# An antibody Fv against Acinetobacter TusB

A loop glutamate of TusB, a sulfurtransferase complex subunit from Acinetobacter, sat between two lysines of the starting antibody, one from VH and one from VL. All structures and binding effects described here were computed, not measured in a laboratory.

Target sequence: MKSNQTLYLVQSTYAHTDAALNKLLQIHTMHDAIILMGDSVLFAEDQRLMHLENIYILENDAEILVSNLPTHIQCIHYAQFADLILNFTRSISLK

Starting Fv: VH: QITLKESGPTLVKPTQTLTLTCTFSGFSLSDFGVKVSWIRQPPGKALEWLASINFNDHTNNNPSLKSRLTVTKDTSKNQVVLTMTNMDPVDTATYYCARSASTEDSPYSLDIWGQGTLVTVSS VL: DIQMTQSPSSLSTSVGDRVTITCRASQDSGIVVAWYQQKPGKAPKLLIYANSNLASGVASRFSGSGSGTDFTFTISSLQPEDVATYFCQQKYKGLWTFGQGTKLEIK

Modelled complex:
């Protein structure tokens, strides 16, 4: 049984996302999930994320990406986002 | 109790297409964070990952083999199917399916494996 | 991509001995490593995940450590049933990579 399971919502502006990712990596654990939202999706190919799993982007937010998603990041529909939320006991927004 | 079992032909001729089925129980591929992977092992050699499919239909294929591999699932039957085209004698190996889940050990390891099935590619 | 180089390739030692197997990653990318045991004719069995966590039902004589590029698997006191090949494994950019294996035998 997991003692802590957190969904991190990275909702920072483009200018603030570097700092948000640094904070995320300090507090993130292997059972946690990450969703990149808004302008933060432009960091999808950031090296800090390449060794992580359970990284998600909503399909609507993915529309601003020029290239295909990296292979370790999963594009999800809104219904799948609802399922994602149900699997976590808390969420933390990183702005 | 979680189990996986591979099924399909044990002998395939060169150039033919291999189709293997992984049938599992004790979990569903619709469960959040669940992924099923195919791994092969030539006799006496190292394990080689082939392909994976996850709960939301995302697939990853080994880049060295990607044009030859297709992985699909049938969630209602608890099955994952691997198709590998243009078989060659060097593809002779034991083929395994295995599970990973973000809600258990971690998405970075394969916690439950099938018993494997030996596929020989020969004239 | 990250290569995993495992050493030694084979090892023969006595019951009760301490066994150490290492894996080296070709670069430090923040990966974690899992360790598997494969007995002759059997599928691999997960022993250690995320560098040092013991998988459920696995004996406490097995342990793992390491970070960065250097990872170590240890059997504190070798038992007859530990005859197997041992593999390390990592995942990076969605790609699974295994070490080439270490064949462990008892004298």

Numbering is sequential along each chain, not an antibody scheme, and residues without a VH or VL label belong to the target.

That glutamate, E53, formed salt bridges with VH K35 and VL K91, while VH P107 and VH Y108 lay against it. VH F32 covered Y56, L84, N87 and F88, and CDR-L3 reached Q47, M50, H51 and T71.

## Round 1: VH Y108R

VH Y108R was predicted to be severely detrimental to binding. This CDR-H3 tyrosine had rested on L52 and E53 and hydrogen-bonded to the E53 backbone. Arginine gave no reliable docking, perhaps because E53 already had two cationic partners.

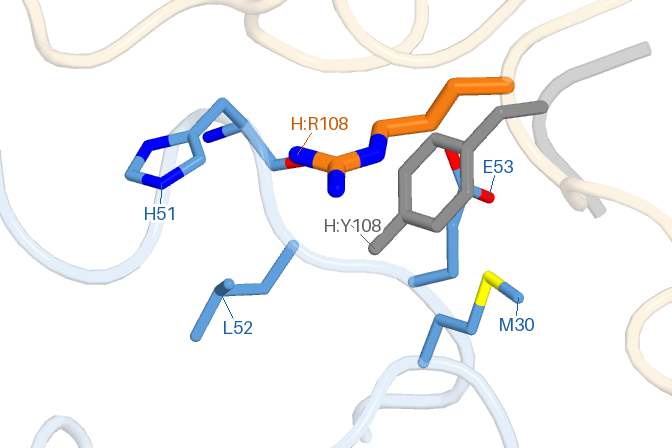
VH Y108R by target M30, H51, L52 and E53, with the old side chain gray, the new one orange and target residues blue. In every panel, a dashed line is a polar contact in that particular model; the description keeps to bonds found in a majority of the models.

## Round 2: VH P107E/S109G

In the model, VH P107E/S109G seemed unfavorable to binding. The proline had leaned on E53, the serine had no lasting contact, and the variant could not be placed with confidence. Repulsion between glutamates or a floppier CDR-H3 could be responsible.

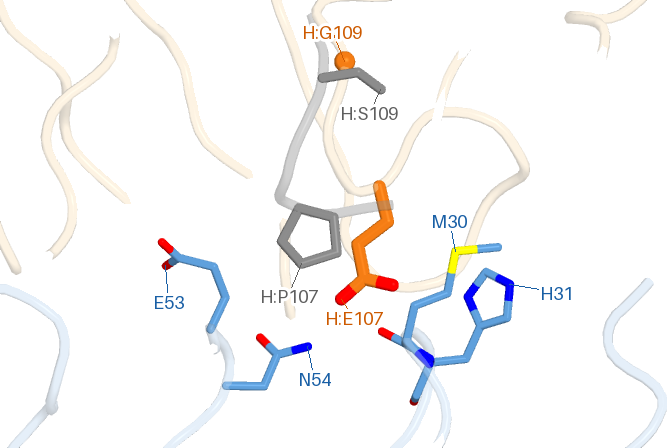
VH P107E/S109G laid onto the earlier pose, by target M30, H31, E53 and N54.

## Round 3: VH F32G/VL Y49W

VH F32G/VL Y49W left the Fv a far weaker predicted binder, without a trustworthy pose. Glycine removed the CDR-H1 ring covering the patch around F88, while tryptophan enlarged a framework residue lying against M30. Lost packing, crowding or both may have mattered.

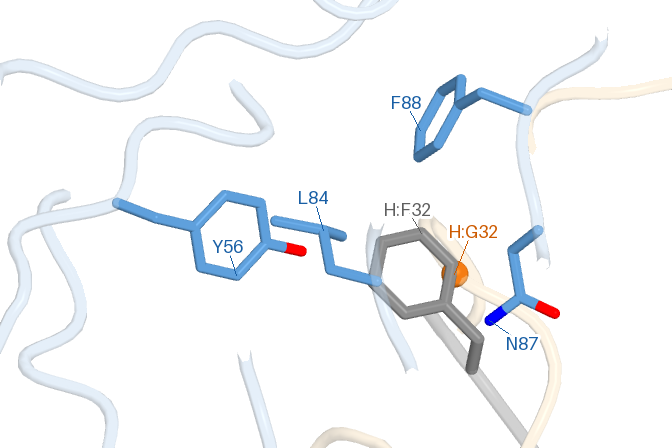
VH F32G by target Y56, L84, N87 and F88.

## Round 4: VH Y108P

The modeled complex suggested that VH Y108P did not appreciably change binding, and it was not kept. Proline still touched E53 but gave up L52 and the backbone hydrogen bond. The Fv shifted, bringing VH F32 onto H31 and N54 and drawing VL Y92 off H51, so gains may have balanced losses.

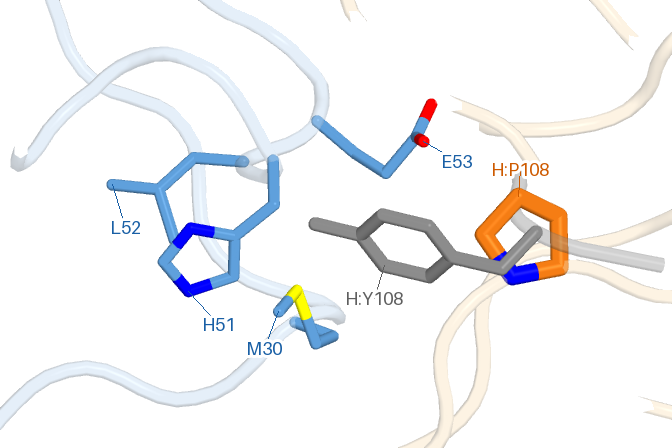
VH Y108P by target M30, H51, L52 and E53.

## Round 5: VH F55W

The VH F55W variant was expected to bind more strongly, and became the baseline. Both rings packed against Y56 from CDR-H2, but the indole presumably offered more surface. VH N60 also gained a hydrogen bond to the T71 backbone.

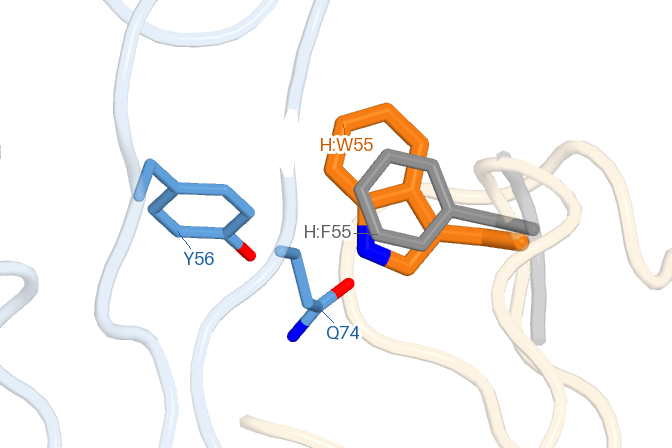
VH F55W by target Y56 and Q74.

## Round 6: VL G30S

VL G30S was computed to be detrimental to binding. Either residue only grazed H51, so the contacts did not explain the loss. CDR-L1 may need a backbone conformation that glycine adopts more easily.

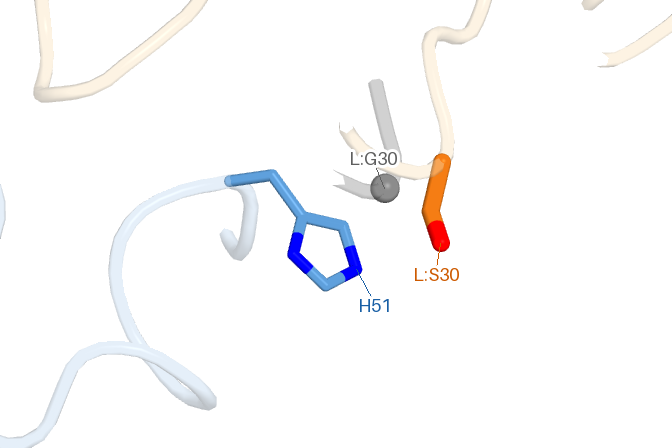
VL G30S by target H51.

## Round 7: VH D31T/VL S29A

VH D31T/VL S29A seemed inconsequential for predicted binding and was set aside. VH position 31 made no persistent contact either way, and VL position 29 bonded to H51 through its backbone, which alanine preserved. A new backbone hydrogen bond from VH S102 to H31 brought no evident benefit.

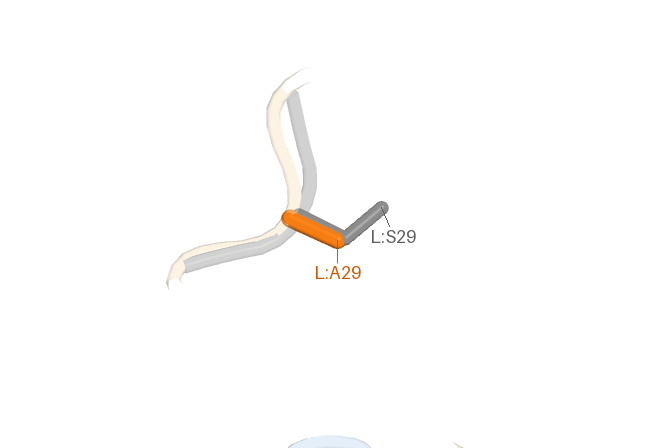
VL S29A, with no target residue near enough to draw.

## Round 8: VL S29V

VL S29V left the Fv about as good a binder in the model, so the baseline stood. The backbone hydrogen bond to H51 survived again, suggesting that this pose had room for a branched side chain.

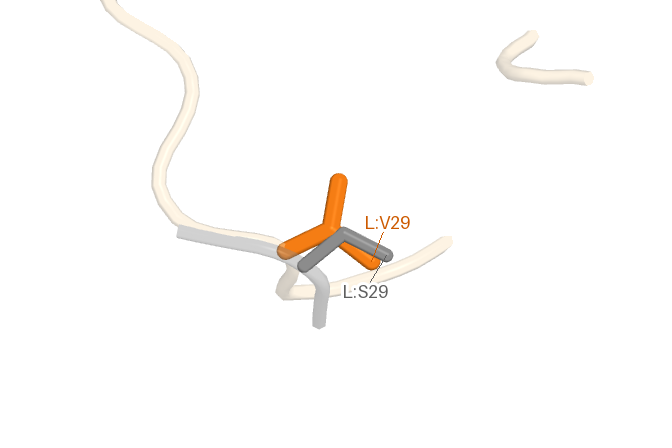
VL S29V, with no target residue close enough to show.

## Round 9: VL N53H

Modeling suggested that VL N53H loosened binding. The CDR-L2 asparagine had brushed M30, whereas histidine held no stable contact. So faint a contact was at best a partial explanation.

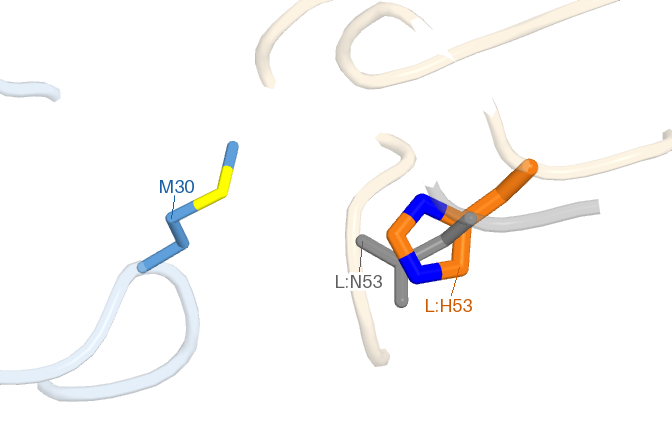
VL N53H by target M30.

## Round 10: VH W55L/Y108K

The VH W55L/Y108K variant was expected to bind far more weakly than the baseline. It removed one ring from Y56 and another from M30, L52 and E53, and no convincing complex emerged. The lysine echoed the arginine of round 1, though its effect could not be separated from the leucine's.

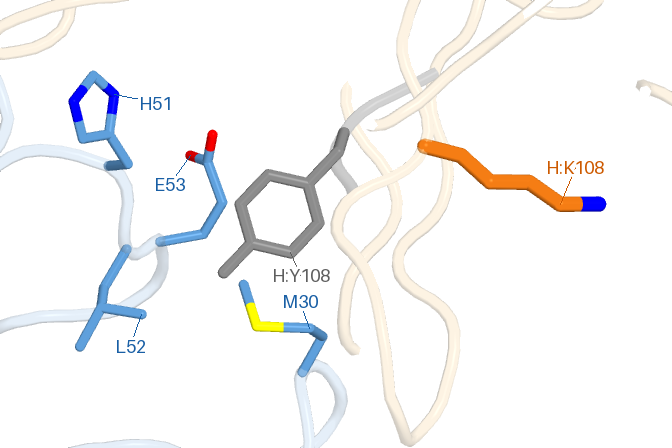
VH Y108K by target M30, H51, L52 and E53.

## Round 11: VH S102D/T103K

VH S102D/T103K was predicted to benefit binding and was carried forward. Where serine had only skimmed H31 and N54, aspartate hydrogen-bonded to N54 and, through its backbone, to H31, although its charge sat near E53. The threonine's backbone bond to H31 gave way to a wider network: lysine lay along Q5 and F88, bonded to Q5 and the N87 backbone, and engaged K2 and Q5 with its own backbone. Together these CDR-H3 contacts probably outweighed the repulsion.

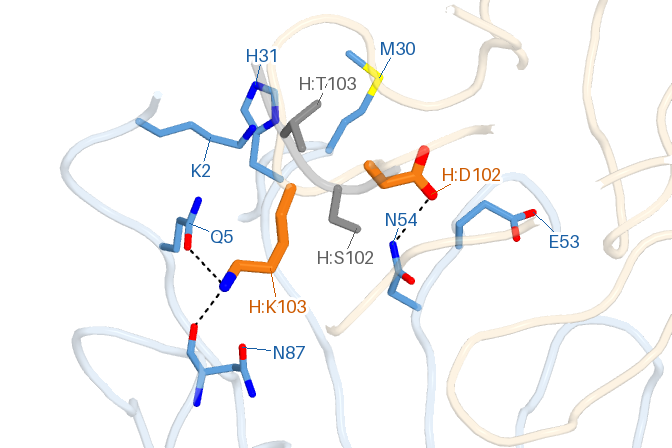
VH S102D/T103K by target K2, Q5, M30, H31, E53, N54 and N87.

## Round 12: VH K103T/E104D

Placed in that baseline, VH K103T/E104D appeared unfavorable to modeled binding. Of the lysine's network, threonine retained only a backbone bond to Q5. Aspartate made a salt bridge with K2 but lost the glutamate's backbone bonds to K2 and H31. The new ion pair apparently could not repay these losses.

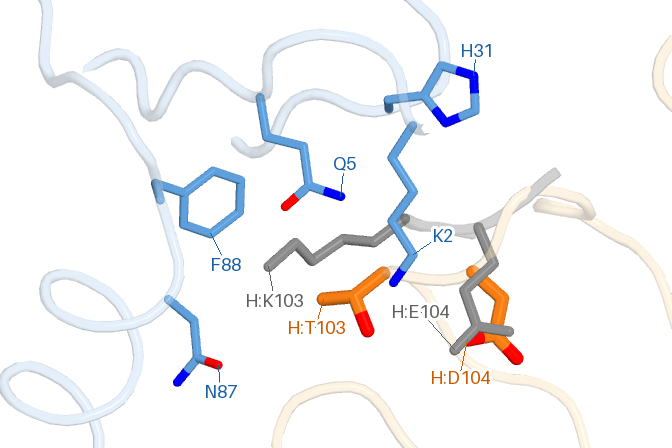
VH K103T/E104D by target K2, Q5, H31, N87 and F88.

## Round 13: VH D102P

VH D102P made the Fv a stronger predicted binder and entered the baseline. Proline traded the hydrogen bonds to H31 and N54 for packing against M30, and may have helped by removing the charge near E53 or stiffening the loop. The pose moved too: VH F32 left L84 and N87 for H31 and N54, and VH W55 gained a hydrogen bond to N54.

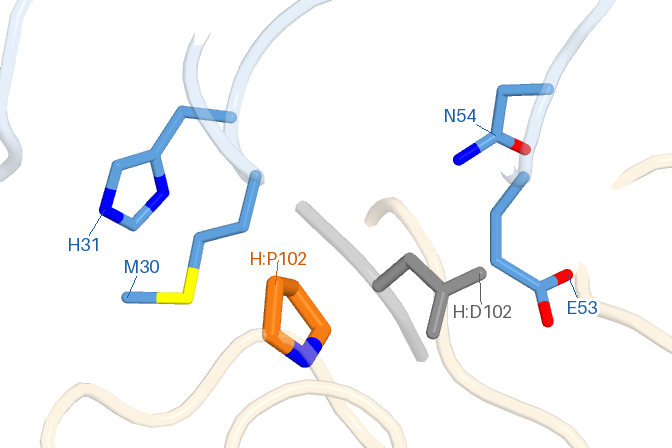
VH D102P by target M30, H31, E53 and N54.

## Round 14: VH E104I

The calculation suggested that VH E104I greatly loosened binding. Glutamate had lain against M30 and hydrogen-bonded to H31, while isoleucine yielded no dependable pose. Losing the polar group, or branching next to the backbone, may have unsettled CDR-H3.

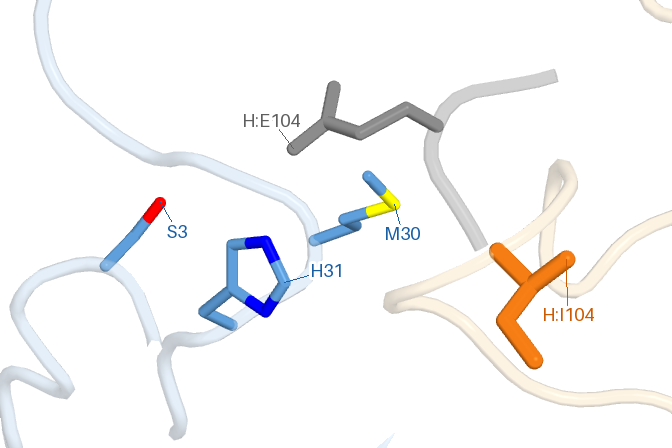
VH E104I laid onto the earlier pose, by target S3, M30 and H31.

## Round 15: VL S29A

The VL S29A variant was expected to bind more weakly than the baseline. Both residues scarcely reached Q47, but the Fv shifted: VH F32 returned from H31 and N54 to Y56 and L84, and VH W55 lost its bond to N54. This partial reversal of round 13 may explain why a mutation tolerated in round 7 now carried a cost.

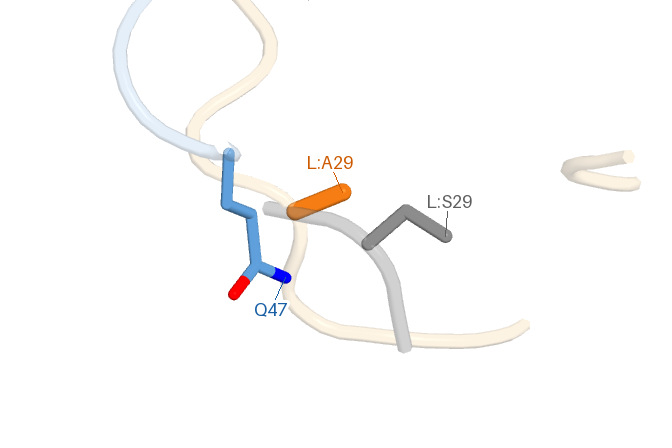
VL S29A by target Q47.

## What TusB wants from a binder

The best design came from round 13. It carried VH F55W/S102P/T103K relative to the start and was predicted to bind far better, with a confidently modeled interface.

Final Fv: VH: QITLKESGPTLVKPTQTLTLTCTFSGFSLSDFGVKVSWIRQPPGKALEWLASINWNDHTNNNPSLKSRLTVTKDTSKNQVVLTMTNMDPVDTATYYCARSAPKEDSPYSLDIWGQGTLVTVSS VL: DIQMTQSPSSLSTSVGDRVTITCRASQDSGIVVAWYQQKPGKAPKLLIYANSNLASGVASRFSGSGSGTDFTFTISSLQPEDVATYFCQQKYKGLWTFGQGTKLEIK

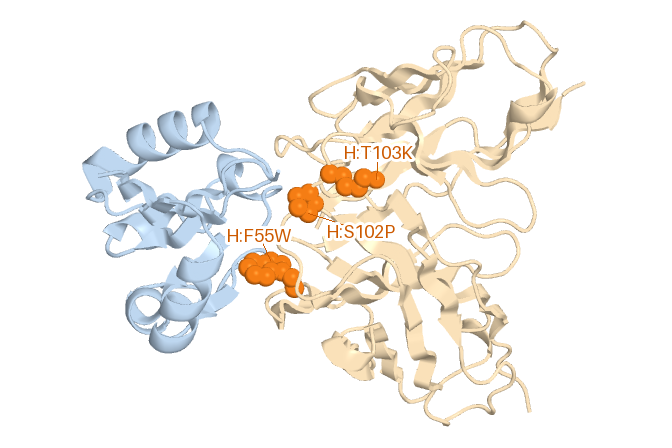
The final complex, with the target pale blue, the binder pale orange and side chains that differ from the start as orange spheres.

The predictions favored lysines at VH 35 and VL 91 to pair with E53, and close packing around M30 from VH P102, VH E104, VH P107 and VH Y108, with the glutamate also bonding to H31. They favored tryptophan at VH 55, which ended up against L84 and N87, alongside an aromatic VH F32 on H31, N54 and F88. Polar CDR-H2 residues held Y56, T71 and Q74, while VL Y92 and VL K93 covered M50 and reached Q47 and E45, respectively. VH K103 was never tested alone and was not among the final contacts.

The models argued against a positive charge at VH 108, although proline was tolerated there, and against isoleucine at VH 104, serine at VL 30 and histidine at VL 53. Paired mutations that removed interface rings fared very poorly, and a substitution that looked harmless in one pose needed checking again once the pose had moved.